Engineer: What surface of the target does this binder cover?

Analyst: A patch of short helical stretches and loops on a bacterial DUF2769 domain-containing protein. It offers proline, glycine, leucine, tryptophan and alanine, with charged residues nearby. The binder, a 63-residue minibinder, meets it with its second and third helices.

Engineer: The target sequence is: MPKVAFSKENIGKCLCGECPVQVQSTCAKEKYAEAQKVQGMPTPEQVPGLYCSSGKATCQDLRWVEHCLCPGCLVWAENSLKTNHYCSRGSADQSE

The starting binder is: NPPFNKDEELARLREIRRRFKEKGKLSKRIEELLKINEKKVEKGEMDPDEFEMIMQFLESQVQ

In silico complex, binder last:
């Protein structure tokens, strides 16, 4: 069982869309735009977020040196996560 | 030793909650975040490094 469920609820709570690591990424902006067109539940590959559940981001233009917002994320808090930068390190299952 | 750390952490969370309220920034998300983390501190489950990361986030938002 994954530590963080890949669910519609958690996608909605995720702060990665606002995160300085990702907010300037053209790749992530494009994925976000395409995800708006998906009917039903998007796949992990279609969602530019919730990396604590799905694993490393596939976008190559994230700004790893920027501040990670995970400590302020409800998904992080509710699931007792302990690290950050899952977008570059992998999911909580892989890094915790 | 452990009671001082716990008491200090709870006091810092209460103070920053007060500051969010004063500034009109105590949103539902911030309130829920505070509640979850207060419970972790009360249970003795809060790592000092985790606590400082949480406080840094909250300080950035209350300004």
């Amino acid at each position: 069982m994954p530590k963080v469920a890949f669910s519609k609820e958690n996608i909605g709570k995720c702060l990665c869309g606002e995160c300085p690591v990702q907010v300037q990424s053209t790749c992530a902006k494009e994925k976000y735009a395409e995800a708006q067109k998906v009917q039903g539940m998007p796949t992990p590959e279609q969602v530019p977020g919730l990396y604590c559940s799905s694993g490393k981001a596939t976008c190559q233009d994230l700004r790893w040196v920027e501040h990670c917002l995970c400590p302020g994320c409800l998904v992080w808090a509710e699931n007792s996560l302990k690290t950050n930068h899952y977008c570059s390190r992998g999911s909580a299952d892989q890094s915790e | 030793n452990p009671p001082f750390n716990k008491d200090e952490e709870l006091a810092r969370l209460r103070e920053i909650r007060r500051r969010f309220k004063e500034k009109g920034k105590l949103s539902k998300r911030i309130e829920e975040l505070l509640k979850i983390n207060e419970k972790k501190v009360e249970k003795g489950e809060m790592d000092p490094d985790e606590f400082e990361m949480i406080m840094q986030f909250l300080e950035s938002q209350v300004q």

What is the evidence for each outcome?

Analyst: Structures and outcomes alike are computed rather than measured, with each effect coming from a comparison of predicted interfaces. Every variant is made from the best design so far and judged against it.

Engineer: What does L33Q do?

Analyst: It is predicted to bind worse. Binder Leu33, in the second helix, rests against target Gly72 and Leu74, whereas the glutamine variant cannot be placed reliably. A polar amide probably suits that nonpolar spot poorly. Leucine stays.

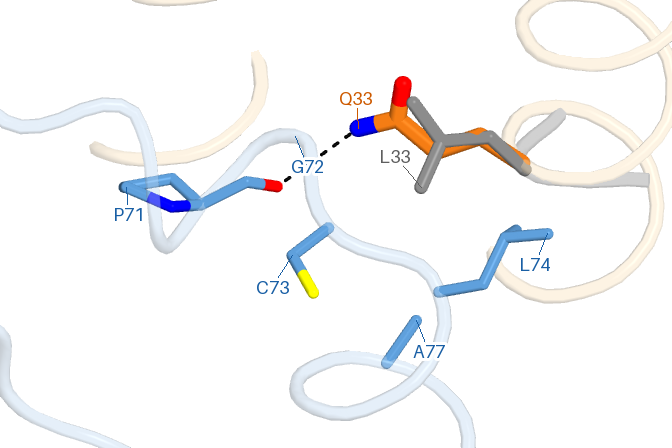
L33Q beside target Pro71, Gly72, Cys73, Leu74 and Ala77, with the old side chain gray, the new one orange and target residues blue. Only one of the repeated predictions is pictured each time, with dashes for its possible hydrogen bonds; the text counts only contacts that most of the models share.

Engineer: And F57Y, in the third helix?

Analyst: The modelled interaction gets stronger. Binder Phe57 lies against target Leu69 and Gly72, while tyrosine lies against Pro71 and Gly72. Aromatic rings often stack well on proline, which may explain the gain. F57Y is carried forward.

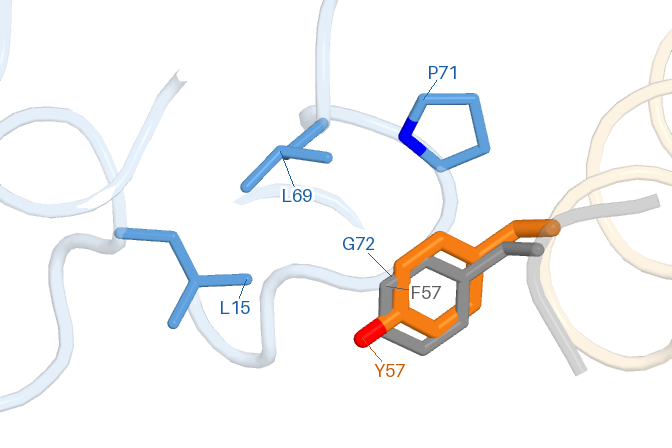
F57Y with target Leu15, Leu69, Pro71 and Gly72.

Engineer: What about I54L, in the same helix?

Analyst: Predicted binding is worse. Binder Ile54 presses on target Trp76, but leucine loses that contact and only grazes Pro71. New contacts from binder Lys40 to target Ala77 and binder Glu50 to target Lys82 do not compensate. Branching near the backbone may be what fits against the tryptophan, and isoleucine remains.

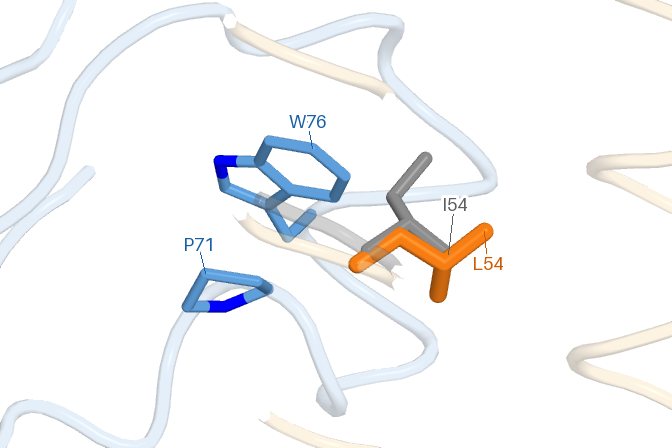
I54L with target Pro71 and Trp76.

Engineer: How does N5S fare?

Analyst: The modelled interaction is about the same. This binder loop position makes no lasting target contact as asparagine or serine, and the mutation is not kept.

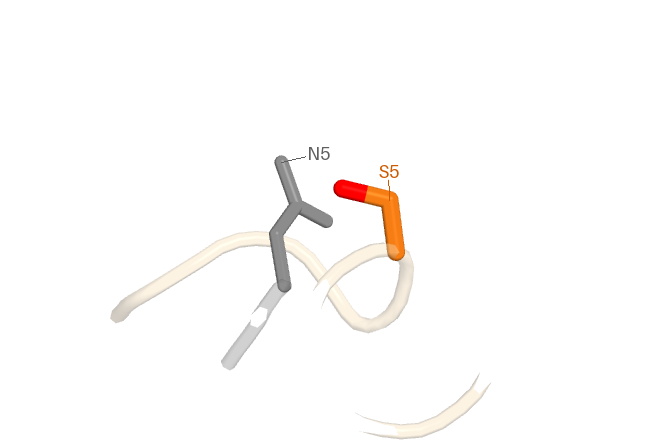
N5S, with no target residue close enough to draw.

Engineer: What happens with M53S and Y57P together?

Analyst: The variant is predicted to bind far worse and is dropped. In the third helix, binder Met53 covers target Pro71 and Trp76, and binder Tyr57 covers Pro71 and Gly72. With both replaced, no dependable bound arrangement emerges. Serine offers little nonpolar surface, and proline removes the aromatic ring and can disrupt a helix, but their effects cannot be separated here.

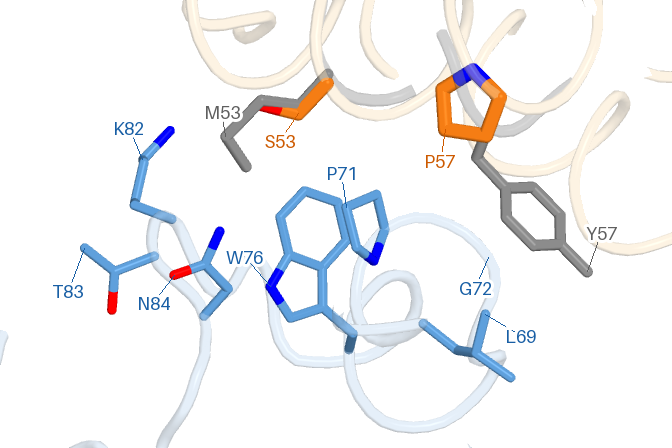
M53S and Y57P laid onto the earlier design's pose, with target Leu69, Pro71, Gly72, Trp76 and Asn84 among the residues drawn.

Engineer: And E50A?

Analyst: This one is predicted to bind better. Binder Glu50, in the third helix, leans on target Trp76 and forms a salt bridge with target Lys82. Alanine only brushes Trp76, while binder Met53 gains contact with target Asn84. The contacts do not fully explain the result, though an exposed salt bridge may be worth less than the cost of holding a charge beside tryptophan. E50A joins F57Y.

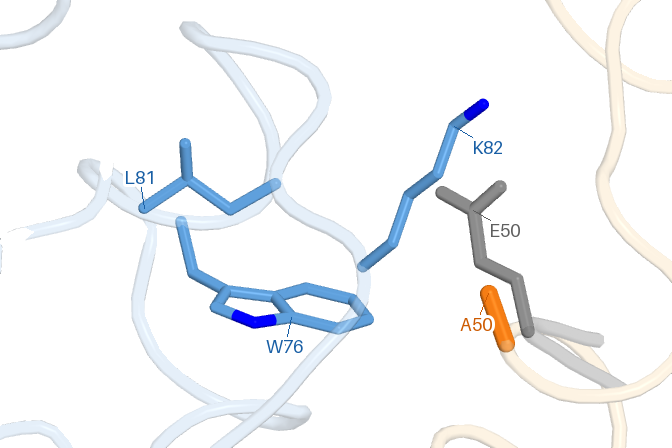
E50A with target Trp76, Leu81 and Lys82.

Engineer: What about N37F with I54V?

Analyst: Predicted binding hardly changes. Binder Asn37, in the second helix, skims target Ala77, and phenylalanine settles against both Trp76 and Ala77. Binder Val54 keeps isoleucine's contact with target Trp76, which binder Ala50 now also meets. The added contact brings no net benefit, so the pair is set aside.

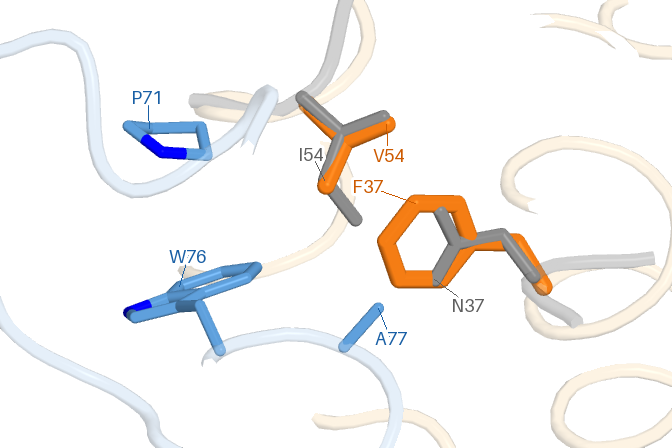
N37F and I54V with target Pro71, Trp76 and Ala77.

Engineer: And I54V with S60R?

Analyst: The modelled interaction gets stronger. Valine, branched near the backbone like isoleucine, still sits on target Trp76. Further along the third helix, binder Ser60 has no stable partner, whereas arginine just reaches target His67. Neither mutation appears alone, so neither gets the credit. Both enter the best design so far.

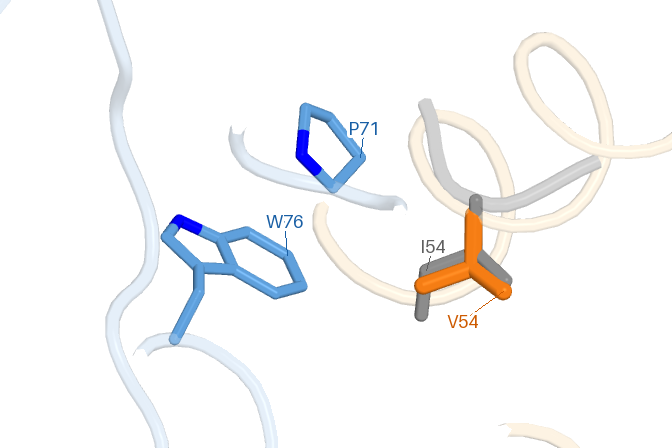
I54V with target Pro71 and Trp76.

Engineer: What does N37Y do?

Analyst: It is predicted to bind worse. Where binder Asn37 scarcely meets target Ala77, tyrosine lies against Trp76 and Ala77 and hydrogen-bonds to the backbone of Pro71. However, binder Lys40 loses its contact with target Ser80. Since phenylalanine is tolerated in the earlier pair, accommodating the hydroxyl may shift the binder unfavorably. Asparagine stays.

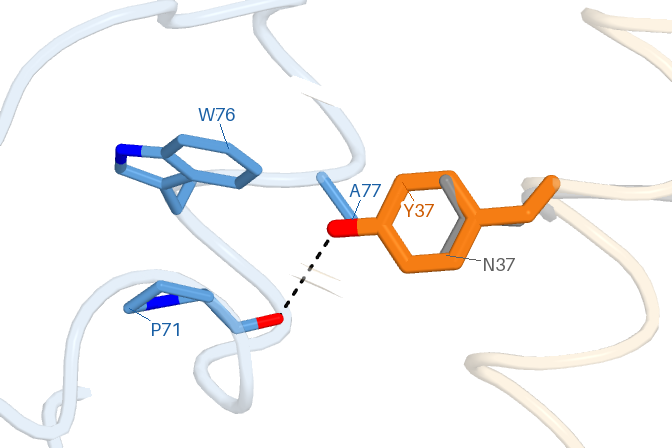
N37Y with target Pro71, Trp76 and Ala77.

Engineer: How about P48Q?

Analyst: Predicted binding stays level. At the start of the binder's third helix, neither proline nor glutamine engages the target consistently. Proline is retained.

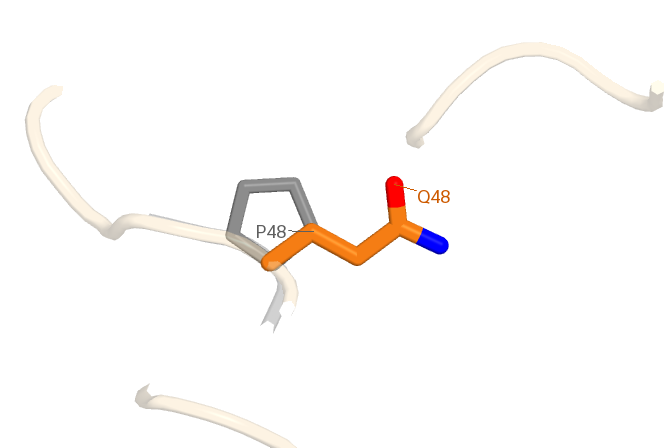
P48Q, with no target residue near enough to show.

Engineer: And F20L?

Analyst: The modelled interaction is essentially unchanged. This position in the binder's first helix has no persistent target contact with either side chain, and phenylalanine remains.

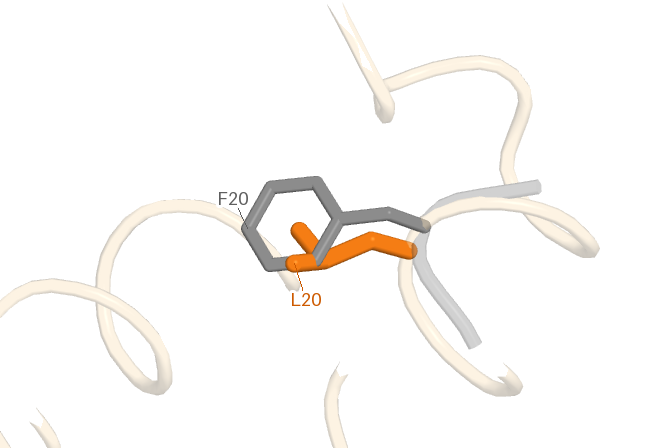
F20L, with no target residue within drawing range.

Engineer: What comes of K40Q with D49E?

Analyst: The modelled interaction gets much weaker. Binder Lys40, in the second helix, hydrogen-bonds to the backbone of target Ala77 and rests on Ser80, while binder Asp49, in the third, has no regular target partner. The variant has no trustworthy placement. Losing lysine is the likelier cause, as its positive tip suits backbone carbonyls near a helix end, but the pair does not isolate it. Neither mutation is kept.

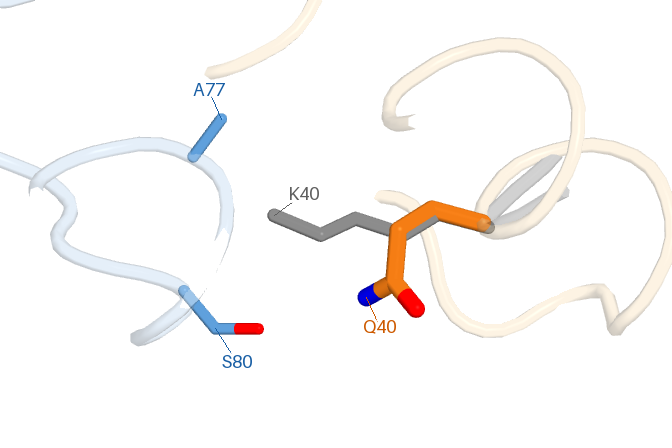
K40Q laid onto the earlier design's pose, with target Ala77 and Ser80.

Engineer: What about R29L?

Analyst: It is predicted to bind far worse. Binder Arg29, in the second helix, stretches along target Leu15 and Leu74 and hydrogen-bonds to the backbone of Gly72. Leucine keeps only the Leu74 contact. The site seems to need both arginine's reach and its hydrogen-bonding tip, and arginine stays.

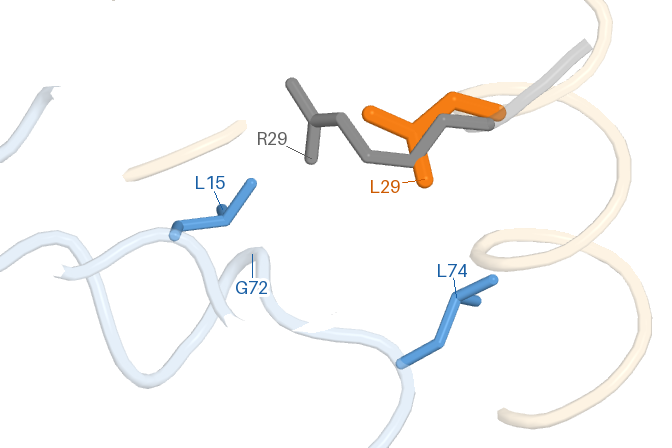
R29L with target Leu15, Gly72 and Leu74.

Engineer: And E32V, a turn along that helix?

Analyst: Predicted binding is much the same. Binder Glu32 and its valine replacement both touch target Leu74, suggesting that the carbon portion makes the contact and the charge is dispensable. The mutation is not adopted.

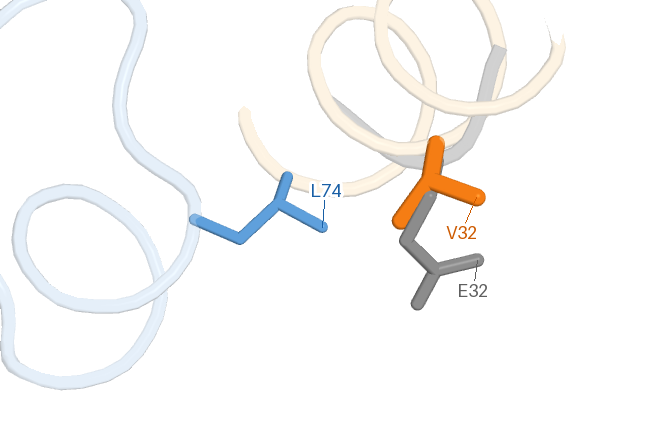
E32V with target Leu74.

Engineer: How does M53Q fare?

Analyst: The modelled interaction holds about steady. Binder Met53 nestles among target Pro71, Trp76, Thr83 and Asn84. Glutamine still meets Pro71 and Trp76, and hydrogen-bonds to Asn84 and the backbone of target Lys82. Those bonds may just offset the loss of packing and the cost of burying an amide. Methionine remains.

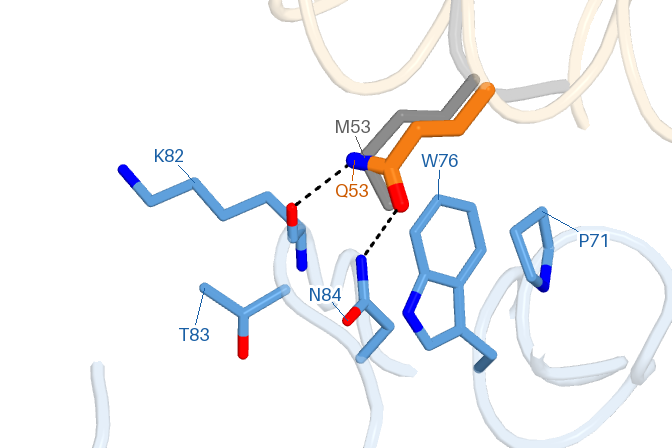
M53Q with target Pro71, Trp76, Lys82, Thr83 and Asn84.

Engineer: What does A50L do?

Analyst: It is predicted to bind about equally well. Binder Ala50 sits against target Trp76 in the best design so far, and leucine reaches Lys82 as well. In exchange, binder Asp47 loses target Lys82, and binder Met53 loses target Trp76 and Thr83. The larger side chain appears merely to displace its neighbors, and alanine stays.

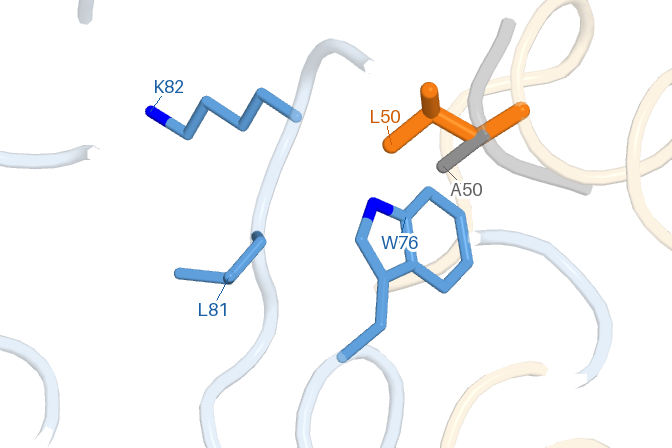
A50L with target Trp76, Leu81 and Lys82.

Engineer: And R29M with R60Q?

Analyst: The modelled interaction gets weaker. Binder Met29 keeps target Leu74 but lacks arginine's contact with Leu15 and its bond to Gly72. Binder Gln60 gives up the light touch on target His67. Elsewhere, binder Glu32 comes near the like-charged target Glu78, and binder Lys40 leaves target Ser80. The result agrees with R29L, though either mutation could contribute, and both are discarded.

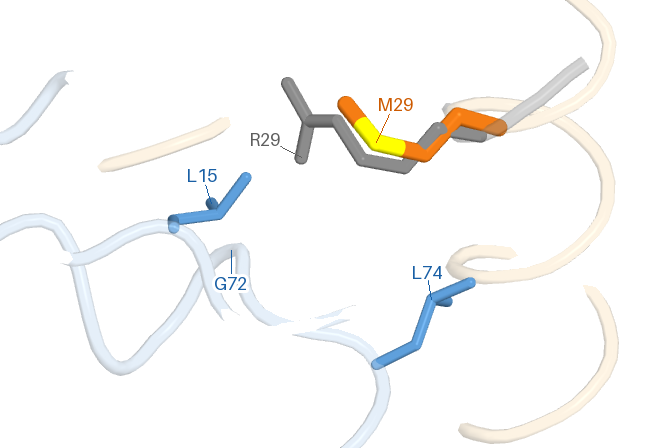
R29M with target Leu15, Gly72 and Leu74.

Engineer: Which design is best overall?

Analyst: The one carrying E50A, I54V, F57Y and S60R. It is predicted to bind far better than the start, and its interface is modelled with confidence. Its sequence is: NPPFNKDEELARLREIRRRFKEKGKLSKRIEELLKINEKKVEKGEMDPDAFEMVMQYLERQVQ

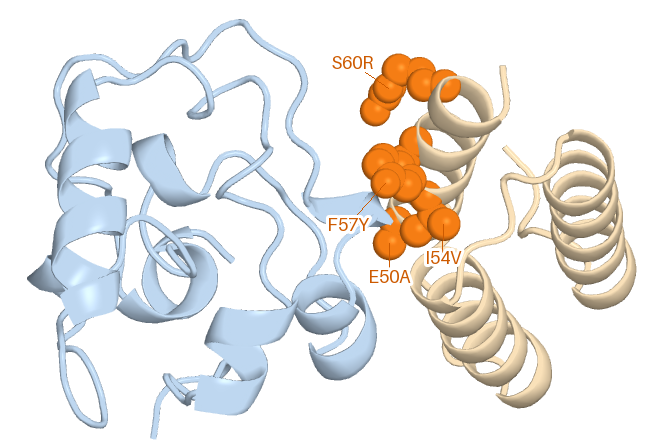
The whole final complex, with the target pale blue, the binder pale orange and side chains that differ from the start as orange spheres.

Engineer: So what does this target want from a binder?

Analyst: The predictions favor nonpolar cover over target Pro71, Gly72, Leu74, Trp76 and Ala77, together with hydrogen bonds to the target's backbone. On the binder's second helix, that means the long donors Arg29 and probably Lys40, with hydrophobic Leu33 between them. Binder Ile36 also contacts target Ala77 but is never varied.

On the binder's third helix, they favor tyrosine at 57, isoleucine or valine at 54, a long methionine or glutamine at 53, and uncharged alanine or leucine at 50. Binder Arg60 may help at the edge, while positions 5, 20, 32 and 48 tolerate the replacements tried.

The predictions argue against a polar amide at binder position 33, a purely hydrophobic residue at 29, leucine at 54 and tyrosine at 37, as well as the pairs M53S with Y57P and K40Q with D49E. Extra contacts alone do not ensure better predicted binding, especially when neighboring residues lose theirs.